# A nanobody against a response regulatory domain

The target, a response regulatory domain-containing protein: MLISNMIRRIHVLEDDSDIRDVIEYLLKDEGYELQLSSSFSELKSKLKDSLPDLFLVDVMLPDGNGIEICTDLKNDMFTKHIPVIVMSANPRSKELSTQASADDYISKPFDVDDVVKRIDQLLDKKGTKANPGSTANEIA

The starting nanobody: QLQLVESGGGLVQAGGSLRLSCTASGSAFAMGWFRQGPGKEREFVAVIFLASGSTYYVDSVKGRFTISRDNAKNTLYLQMNSLKSEDTAVYYCAATLEPLSPEGYWGKGTRVTVSS

A model of the two together, with the target as the first chain:
Amino acid sequence: MLISNMIRRIHVLEDDSDIRDVIEYLLKDEGYELQLSSSFSELKSKLKDSLPDLFLVDVMLPDGNGIEICTDLKNDMFTKHIPVIVMSANPRSKELSTQASADDYISKPFDVDDVVKRIDQLLDKKGTKANPGSTANEIA
Amino acid sequence: QLQLVESGGGLVQAGGSLRLSCTASGSAFAMGWFRQGPGKEREFVAVIFLASGSTYYVDSVKGRFTISRDNAKNTLYLQMNSLKSEDTAVYYCAATLEPLSPEGYWGKGTRVTVSS
């Protein structure tokens, strides 16, 4: 709202710590607030407390499949309106991500500017309003 | 089965206020409000996570609507201020029992009409 500067929160689900660190640095530098998870069970635990403005989800996870997680997010009444970007090194995942109603797809290895551009596009798609509680200074 | 019963709807002039209530028959993980305006699809309005009290709103109602709960009465509220004609809708209480649930629970709805 309102007074609030539009600080958007991104939940990143990625089990590779090096990739997670790169994404965290990149997106914090762009002014986003981040929530990080390394597993499906960690994502579920954090969803008990809050919602992000966008999900960035890797397909290969130790306890789940990011495409199936995307389907679950799109079937839940409280998360289905939140954009989901799927990341994968496997090109066959692009079609499956589309079938799961993902809003976008990023191939690994990724171009950092392309990641930012795709996130910006989905978050600026409607209006200029933001979540009132977002801050840019949190490190996950 | 979780049962949800809404109340508090009515006719109000633009700029006015209403408070909706929803009584739940049991515990939930998250509770919220949806609305369906004339000729429109049902849309998300607000949610509260019952353990943490964290809230999230659709952009069009931020600063005007406040979701809250009374845990002792198992009752969810939606305080609606600065009402506009586009807020005219049937308002539905909704709930889920766990994150990432494919099915949710719905009330029967309460009608809110905002006249100019």

Residues are numbered sequentially along each chain, not by an antibody scheme. All structures and changes in binding are computed, not measured.

The site spans helices and loops. Target Met77 and Phe78 lie against a largely hydrophobic binder face that includes Phe34, Phe44, Val47 and Trp106. Target Phe40, Leu47 and Leu73 form a second nonpolar patch, while target Lys48, Asp49 and Asp76 offer polar partners. Each trial modifies the incumbent, the best design so far.

## Trial 1: Ala30Phe

The binder takes phenylalanine in place of Ala30, which rests on target Phe78. Against the starting design, this is predicted to give a poorer binder. The ring keeps that contact and reaches target Leu47, but may be too rigid to fit comfortably. Alanine stays.

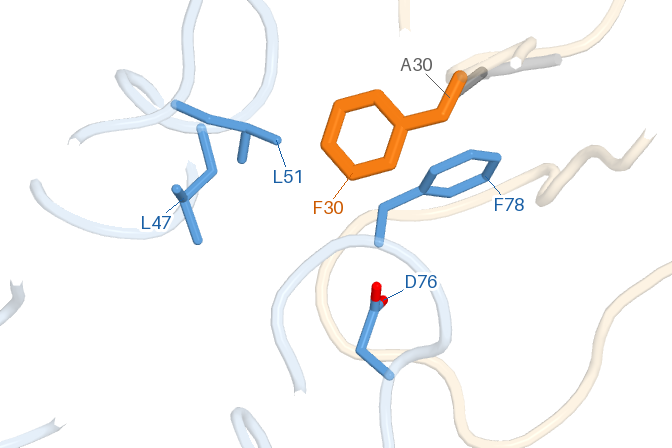
Ala30Phe near target Leu47 and Phe78, with the old side chain gray, the new one orange and target residues blue. Throughout, dashed lines are the polar contacts of just the one model drawn; the text goes by what most predictions agree on, which may be fewer bonds.

## Trial 2: Met31Gly

Glycine goes in place of Met31, which only grazes target Phe78. With the incumbent as baseline, predicted affinity falls, and methionine stays. Glycine is equally peripheral, but binder Ser52 loses contact with target Asp49, suggesting that methionine supports the surrounding loops.

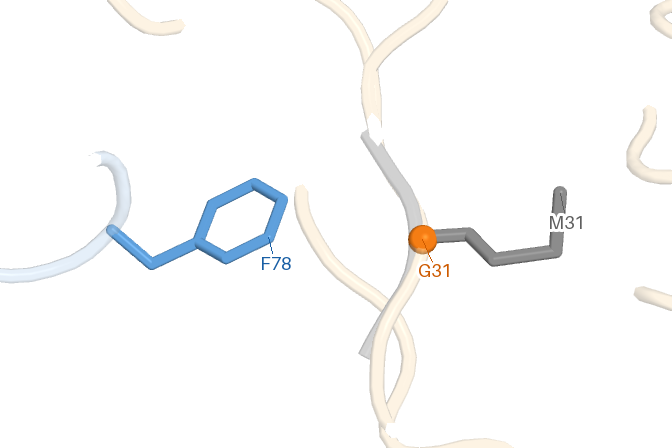
Met31Gly beside target Phe78.

## Trial 3: Val47Pro

This trial puts proline in place of Val47, another partner of target Phe78. Once it is introduced, modelled binding becomes far weaker, so valine remains. Proline still meets the ring, but binder Ser54 loses its hydrogen bond to target Asp49. Lacking an amide hydrogen, proline may distort the strand leading to that serine.

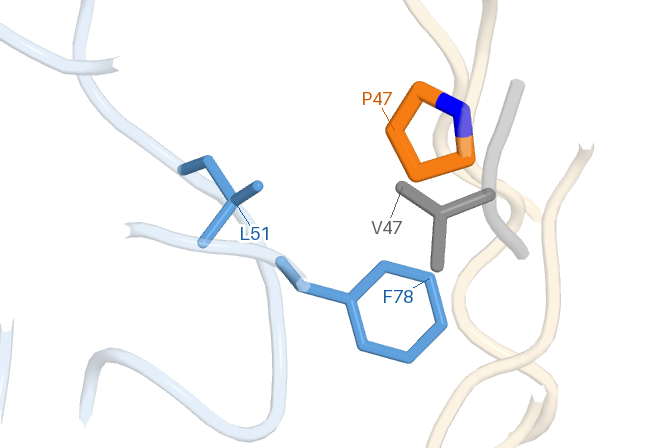
Val47Pro with target Leu51 and Phe78.

## Trial 4: Pro99Val

Valine stands in place of Pro99, which lies against target Lys48. Introducing it is expected to raise binding, and the variant becomes the incumbent. Valine settles on target Leu47, a hydrophobic pairing that plausibly outweighs the lost contact between binder Ser52 and target Asp49.

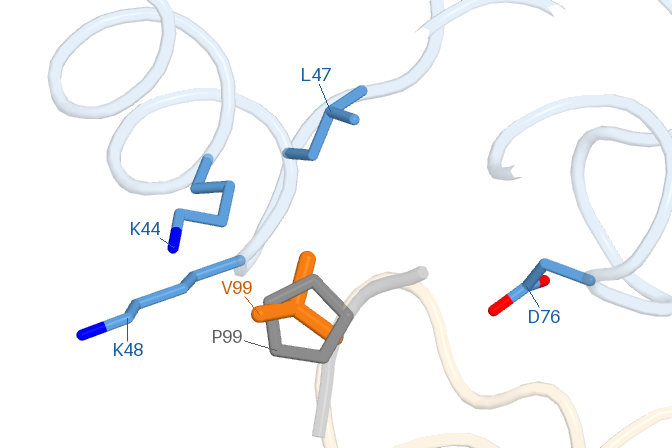
Pro99Val near target Lys44, Leu47 and Lys48.

## Trial 5: Phe29Trp, Ser52Glu, Ala95Val, Gly104Trp

Tryptophan goes in place of both Phe29 and Gly104, glutamate in place of Ser52 and valine in place of Ala95. Phe29 contacts target Lys48; the others merely brush target Asp49, Met77 or Phe78. The set is predicted to leave a far poorer binder and is dropped. No reliable pose emerges, so the cause remains open.

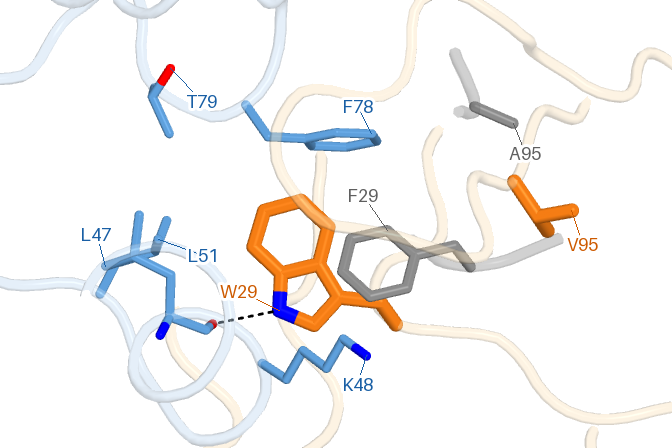
Phe29Trp and Ala95Val with target Lys48 and Phe78.

## Trial 6: Phe49Asn, Ala95Gln, Val99Lys, Leu100His

The binder takes asparagine in place of Phe49, glutamine in place of Ala95, lysine in place of Val99 and histidine in place of Leu100. Between them, the old residues cover target Phe40, Leu47, Leu51 and Leu73. Predicted affinity falls far below baseline, and the incumbent stands. The pose is uncertain, but polar groups probably suit this greasy surface poorly.

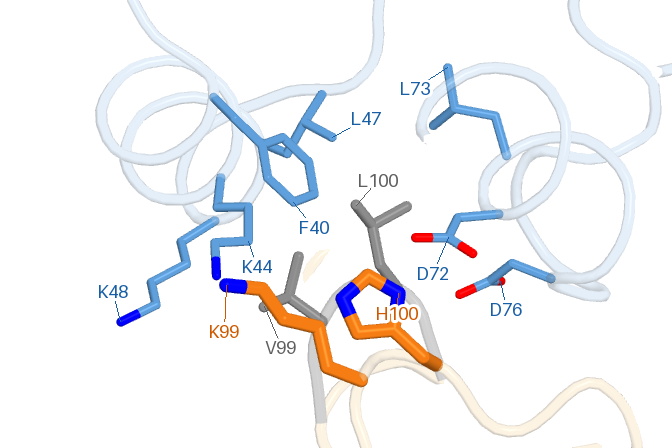
Leu100His and Val99Lys with target Phe40, Leu47 and Leu73.

## Trial 7: Ala30Ser

Serine is tried in place of Ala30, the neighbour of target Phe78. The modelled binder becomes weaker, so alanine stays. Serine touches the same ring, perhaps paying to shed water from a hydroxyl that finds no target partner.

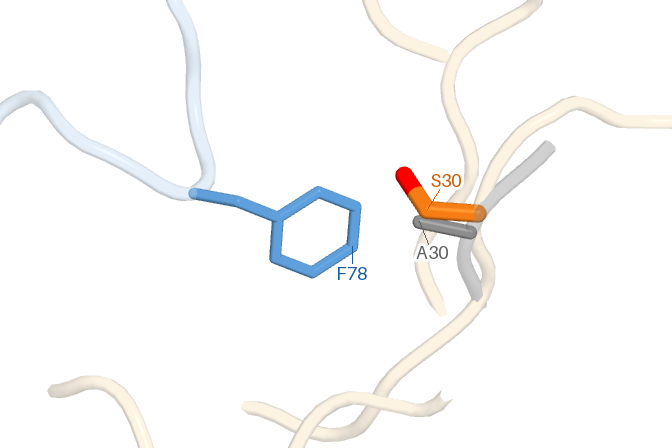
Ala30Ser beside target Phe78.

## Trial 8: Ala94Tyr

Tyrosine goes in place of Ala94, which touches target Met77. Introducing it is expected to leave binding about the same, and it is not adopted. Tyrosine reaches target Phe78 as well, but binder Thr96 loses target Met77, so gain and loss may cancel.

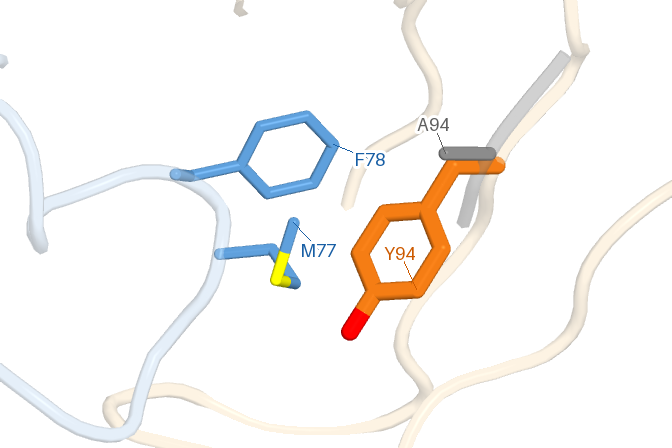
Ala94Tyr with target Met77 and Phe78.

## Trial 9: Ala94Met

The mutation is methionine in place of Ala94, again beside target Met77. Against the incumbent, it is predicted to give a poorer binder and is dropped. Methionine trades contacts much as tyrosine does, and binder Ser52 gains a hydrogen bond to target Asp49. These contacts do not explain the decline.

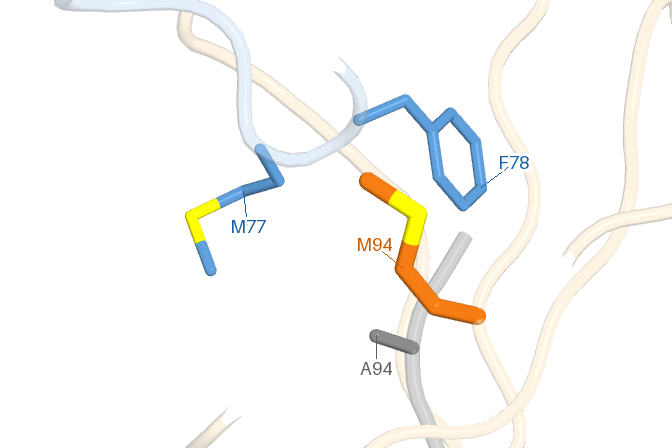
Ala94Met with target Met77 and Phe78.

## Trial 10: Phe29His, Ser52Asn, Tyr56Leu, Val99Leu

Histidine goes in place of Phe29, asparagine in place of Ser52, and leucine in place of both Tyr56 and Val99. The old residues line the target from Leu47 to Leu51, with Tyr56 hydrogen-bonding to target Arg9 and the Leu51 backbone. Predicted affinity drops steeply, and the incumbent stands. Asn52 gains hydrogen bonds to target Asp49, but both tyrosine bonds vanish and binder Phe44 leaves target Phe78. Those losses may dominate, though no mutation is isolated.

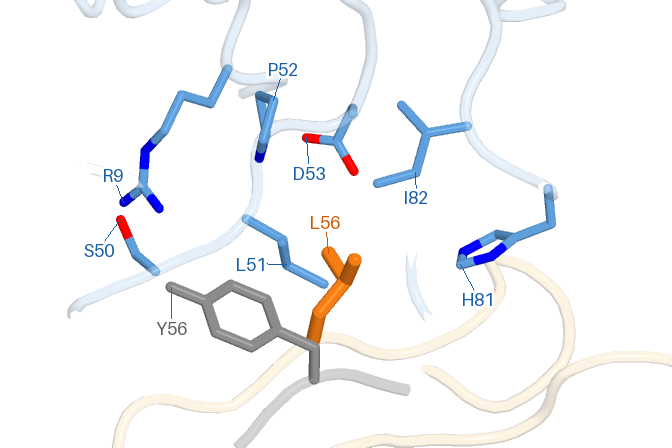
Tyr56Leu with target Arg9, Ser50 and Leu51.

## Trial 11: Phe49Ile

Isoleucine stands in place of Phe49, which contacts target Lys48, Asp49 and Leu51. Once it is introduced, the binder is predicted to become tighter, and the mutation is kept. Isoleucine meets target Lys48 and Ser50, while binder Ser52 gains a hydrogen bond to the target's Asp49 backbone. The smaller side chain probably lets this loop settle closer.

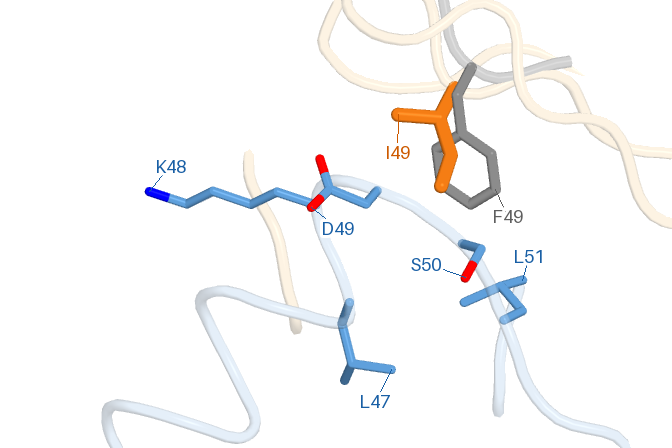
Phe49Ile with target Lys48, Asp49 and Ser50.

## Trial 12: Phe29Trp, Gly32Pro, Ser101Ala, Gly104Ala

Tryptophan goes in place of Phe29, proline in place of Gly32, and alanine in place of both Ser101 and Gly104. Phe29 touches target Lys48, Ser101's backbone bonds to target Asp76, and the glycines skim target Phe78 and Met77. Introducing the set is expected to lower binding sharply, and it is discarded. Backbone strain from replacing glycines is possible, but there is no dependable pose to inspect.

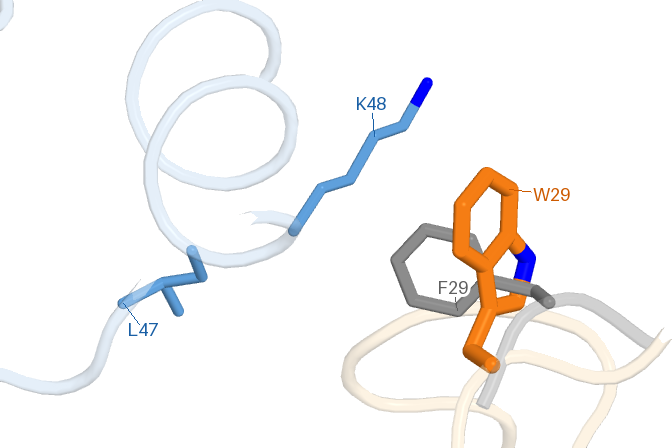
Phe29Trp with target Leu47 and Lys48.

## Trial 13: Ser54Thr

The binder takes threonine in place of Ser54, which bonds to the target's Asp49 backbone and touches its Ser50. The prediction is a poorer binder than the incumbent, so serine stays. Threonine preserves both contacts, leaving the loss unexplained.

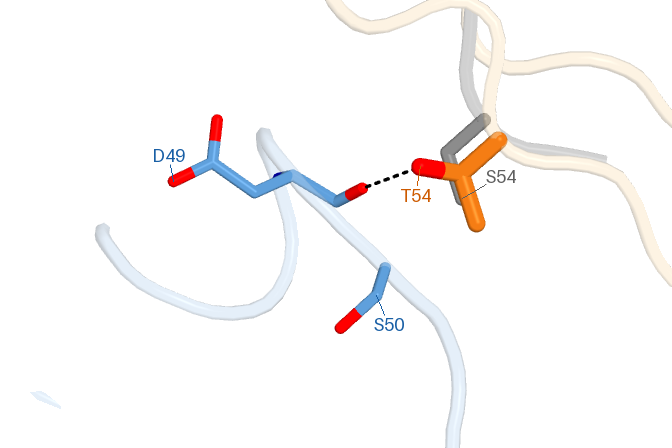
Ser54Thr beside target Asp49 and Ser50.

## Trial 14: Val47Ile, Ser52Asp, Ser54Pro, Tyr56Val

Isoleucine goes in place of Val47, aspartate in place of Ser52, proline in place of Ser54 and valine in place of Tyr56. Val47 touches target Phe78, both serines bond to target Asp49, and Tyr56 engages target Leu51, Asp53 and His81. Computed affinity falls far below baseline, and the set is dropped. Both serine hydrogen bonds disappear, and Asp52 and Val56 make no lasting contact. Repulsion between binder Asp52 and target Asp49 may contribute.

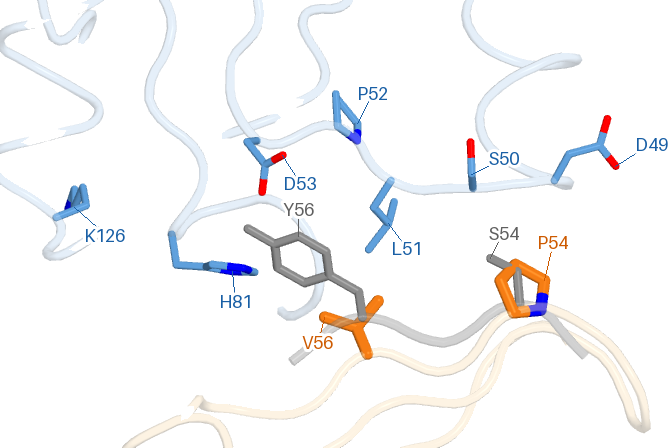
Tyr56Val and Ser54Pro with target Asp49, Leu51, Asp53 and His81.

## Trial 15: Gly32Asp, Ser52Ala, Ser101Gly, Gly104Arg

This trial puts aspartate in place of Gly32, alanine in place of Ser52, glycine in place of Ser101 and arginine in place of Gly104. The serines bond to target Asp49 and Asp76, and the glycines border target Phe78 and Met77. The modelled binder becomes far weaker, and the incumbent stands. No trustworthy pose results, though new charges beside a hydrophobic patch could be costly.

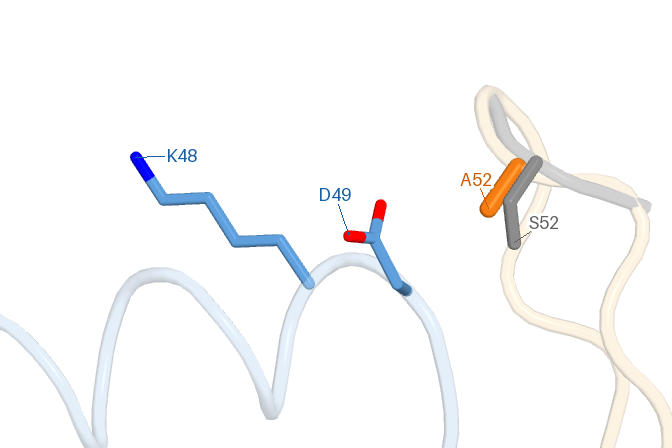
Ser52Ala, laid onto the earlier design's pose, with target Lys48 and Asp49.

## Trial 16: Leu100Trp

Tryptophan goes in place of Leu100, which nestles among target Phe40, Lys44, Leu47, Asp72 and Leu73 and bonds through its backbone to target Asp76. Introducing it is predicted to lower binding greatly, so leucine stays. Tryptophan additionally reaches target Leu43 but loses the hydrogen bond, suggesting that its bulk displaces the backbone.

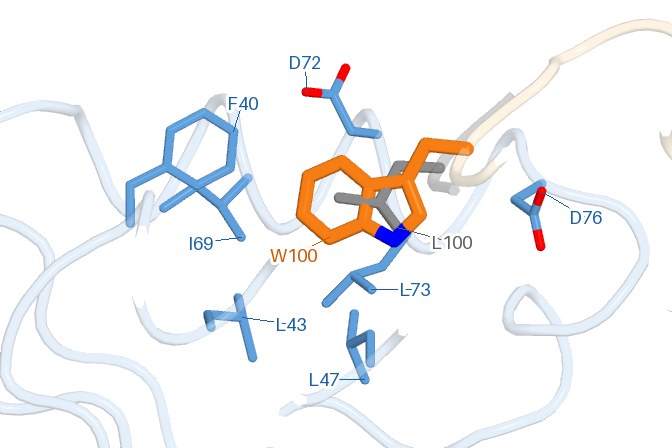
Leu100Trp among target Phe40, Leu43, Leu73 and Asp76.

## Trial 17: Phe29Leu, Ala30Arg, Ala51Ser, Ser101Thr

The binder takes leucine in place of Phe29, arginine in place of Ala30, serine in place of Ala51 and threonine in place of Ser101. Ala51 has no steady partner; the others meet target Lys48, Phe78 and Asp76, respectively. Against the incumbent, the set is predicted to give a better binder and is carried forward.

Arg30 retains target Phe78 and adds a salt bridge to target Asp76. Ser51 hydrogen-bonds to target Asp49 and the Lys48 backbone. Thr101 preserves the backbone bond, while Leu29 largely withdraws. The new polar pairings probably help, but no single mutation can be credited.

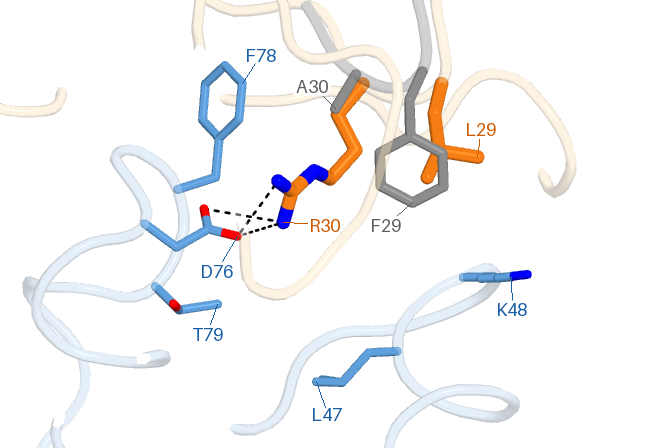
Ala30Arg and Phe29Leu with target Lys48, Asp76 and Phe78.

## Trial 18: Pro102His

Histidine stands in place of Pro102, which grazes target Asn75. Predicted affinity stays near baseline, and proline is retained. Histidine makes fuller contact with that asparagine, apparently too peripheral to matter.

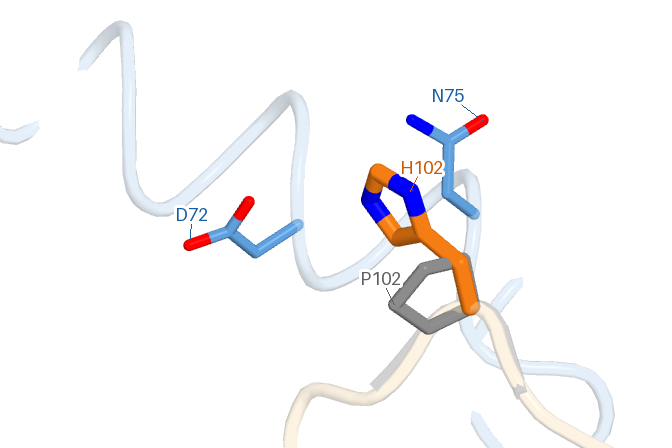
Pro102His near target Asp72 and Asn75.

## The resulting design

The best design overall: QLQLVESGGGLVQAGGSLRLSCTASGSALRMGWFRQGPGKEREFVAVIILSSGSTYYVDSVKGRFTISRDNAKNTLYLQMNSLKSEDTAVYYCAATLEVLTPEGYWGKGTRVTVSS

It carries Leu29, Arg30, Ile49, Ser51, Val99 and Thr101 from trials 4, 11 and 17. It is predicted to bind far better than the starting nanobody, through a confidently modelled interface.

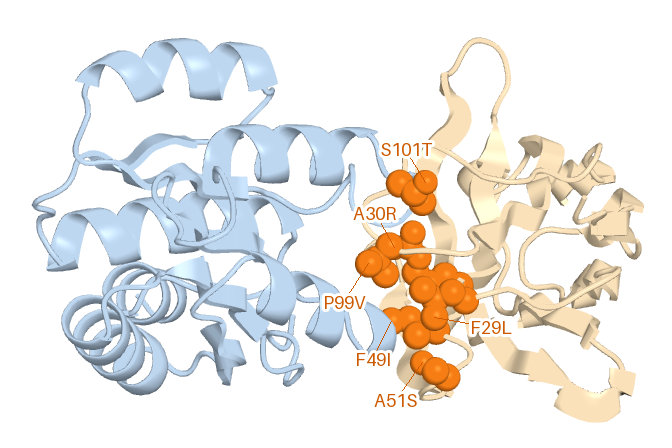
The final complex, with the target pale blue, the binder pale orange and the mutated side chains as orange spheres.

## What this target wants

The predictions favor hydrophobic cover for two patches. Binder Phe34, Phe44, Val47, Ala94, Thr96 and Trp106 surround target Met77 and Phe78. Binder Val99 and Leu100 cover the patch around target Leu47, with the backbone at binder positions 100 and 101 bonding to target Asp76.

Around target Asp49, they favor a compact binder loop, with isoleucine at 49 and serines donating hydrogen bonds at 51, 52 and 54. Binder Tyr56 adds packing and a hydrogen bond at target Leu51, and binder Arg30 complements target Asp76. Support for Arg30 and Ser51 comes only from a combined trial.

The predictions disfavor proline at binder position 47, glycine at 31, phenylalanine or serine at 30, threonine at 54, methionine at 94 and tryptophan at 100, along with sets that make the hydrophobic contacts polar. Extra contact alone is a poor guide, especially when it costs an existing hydrogen bond.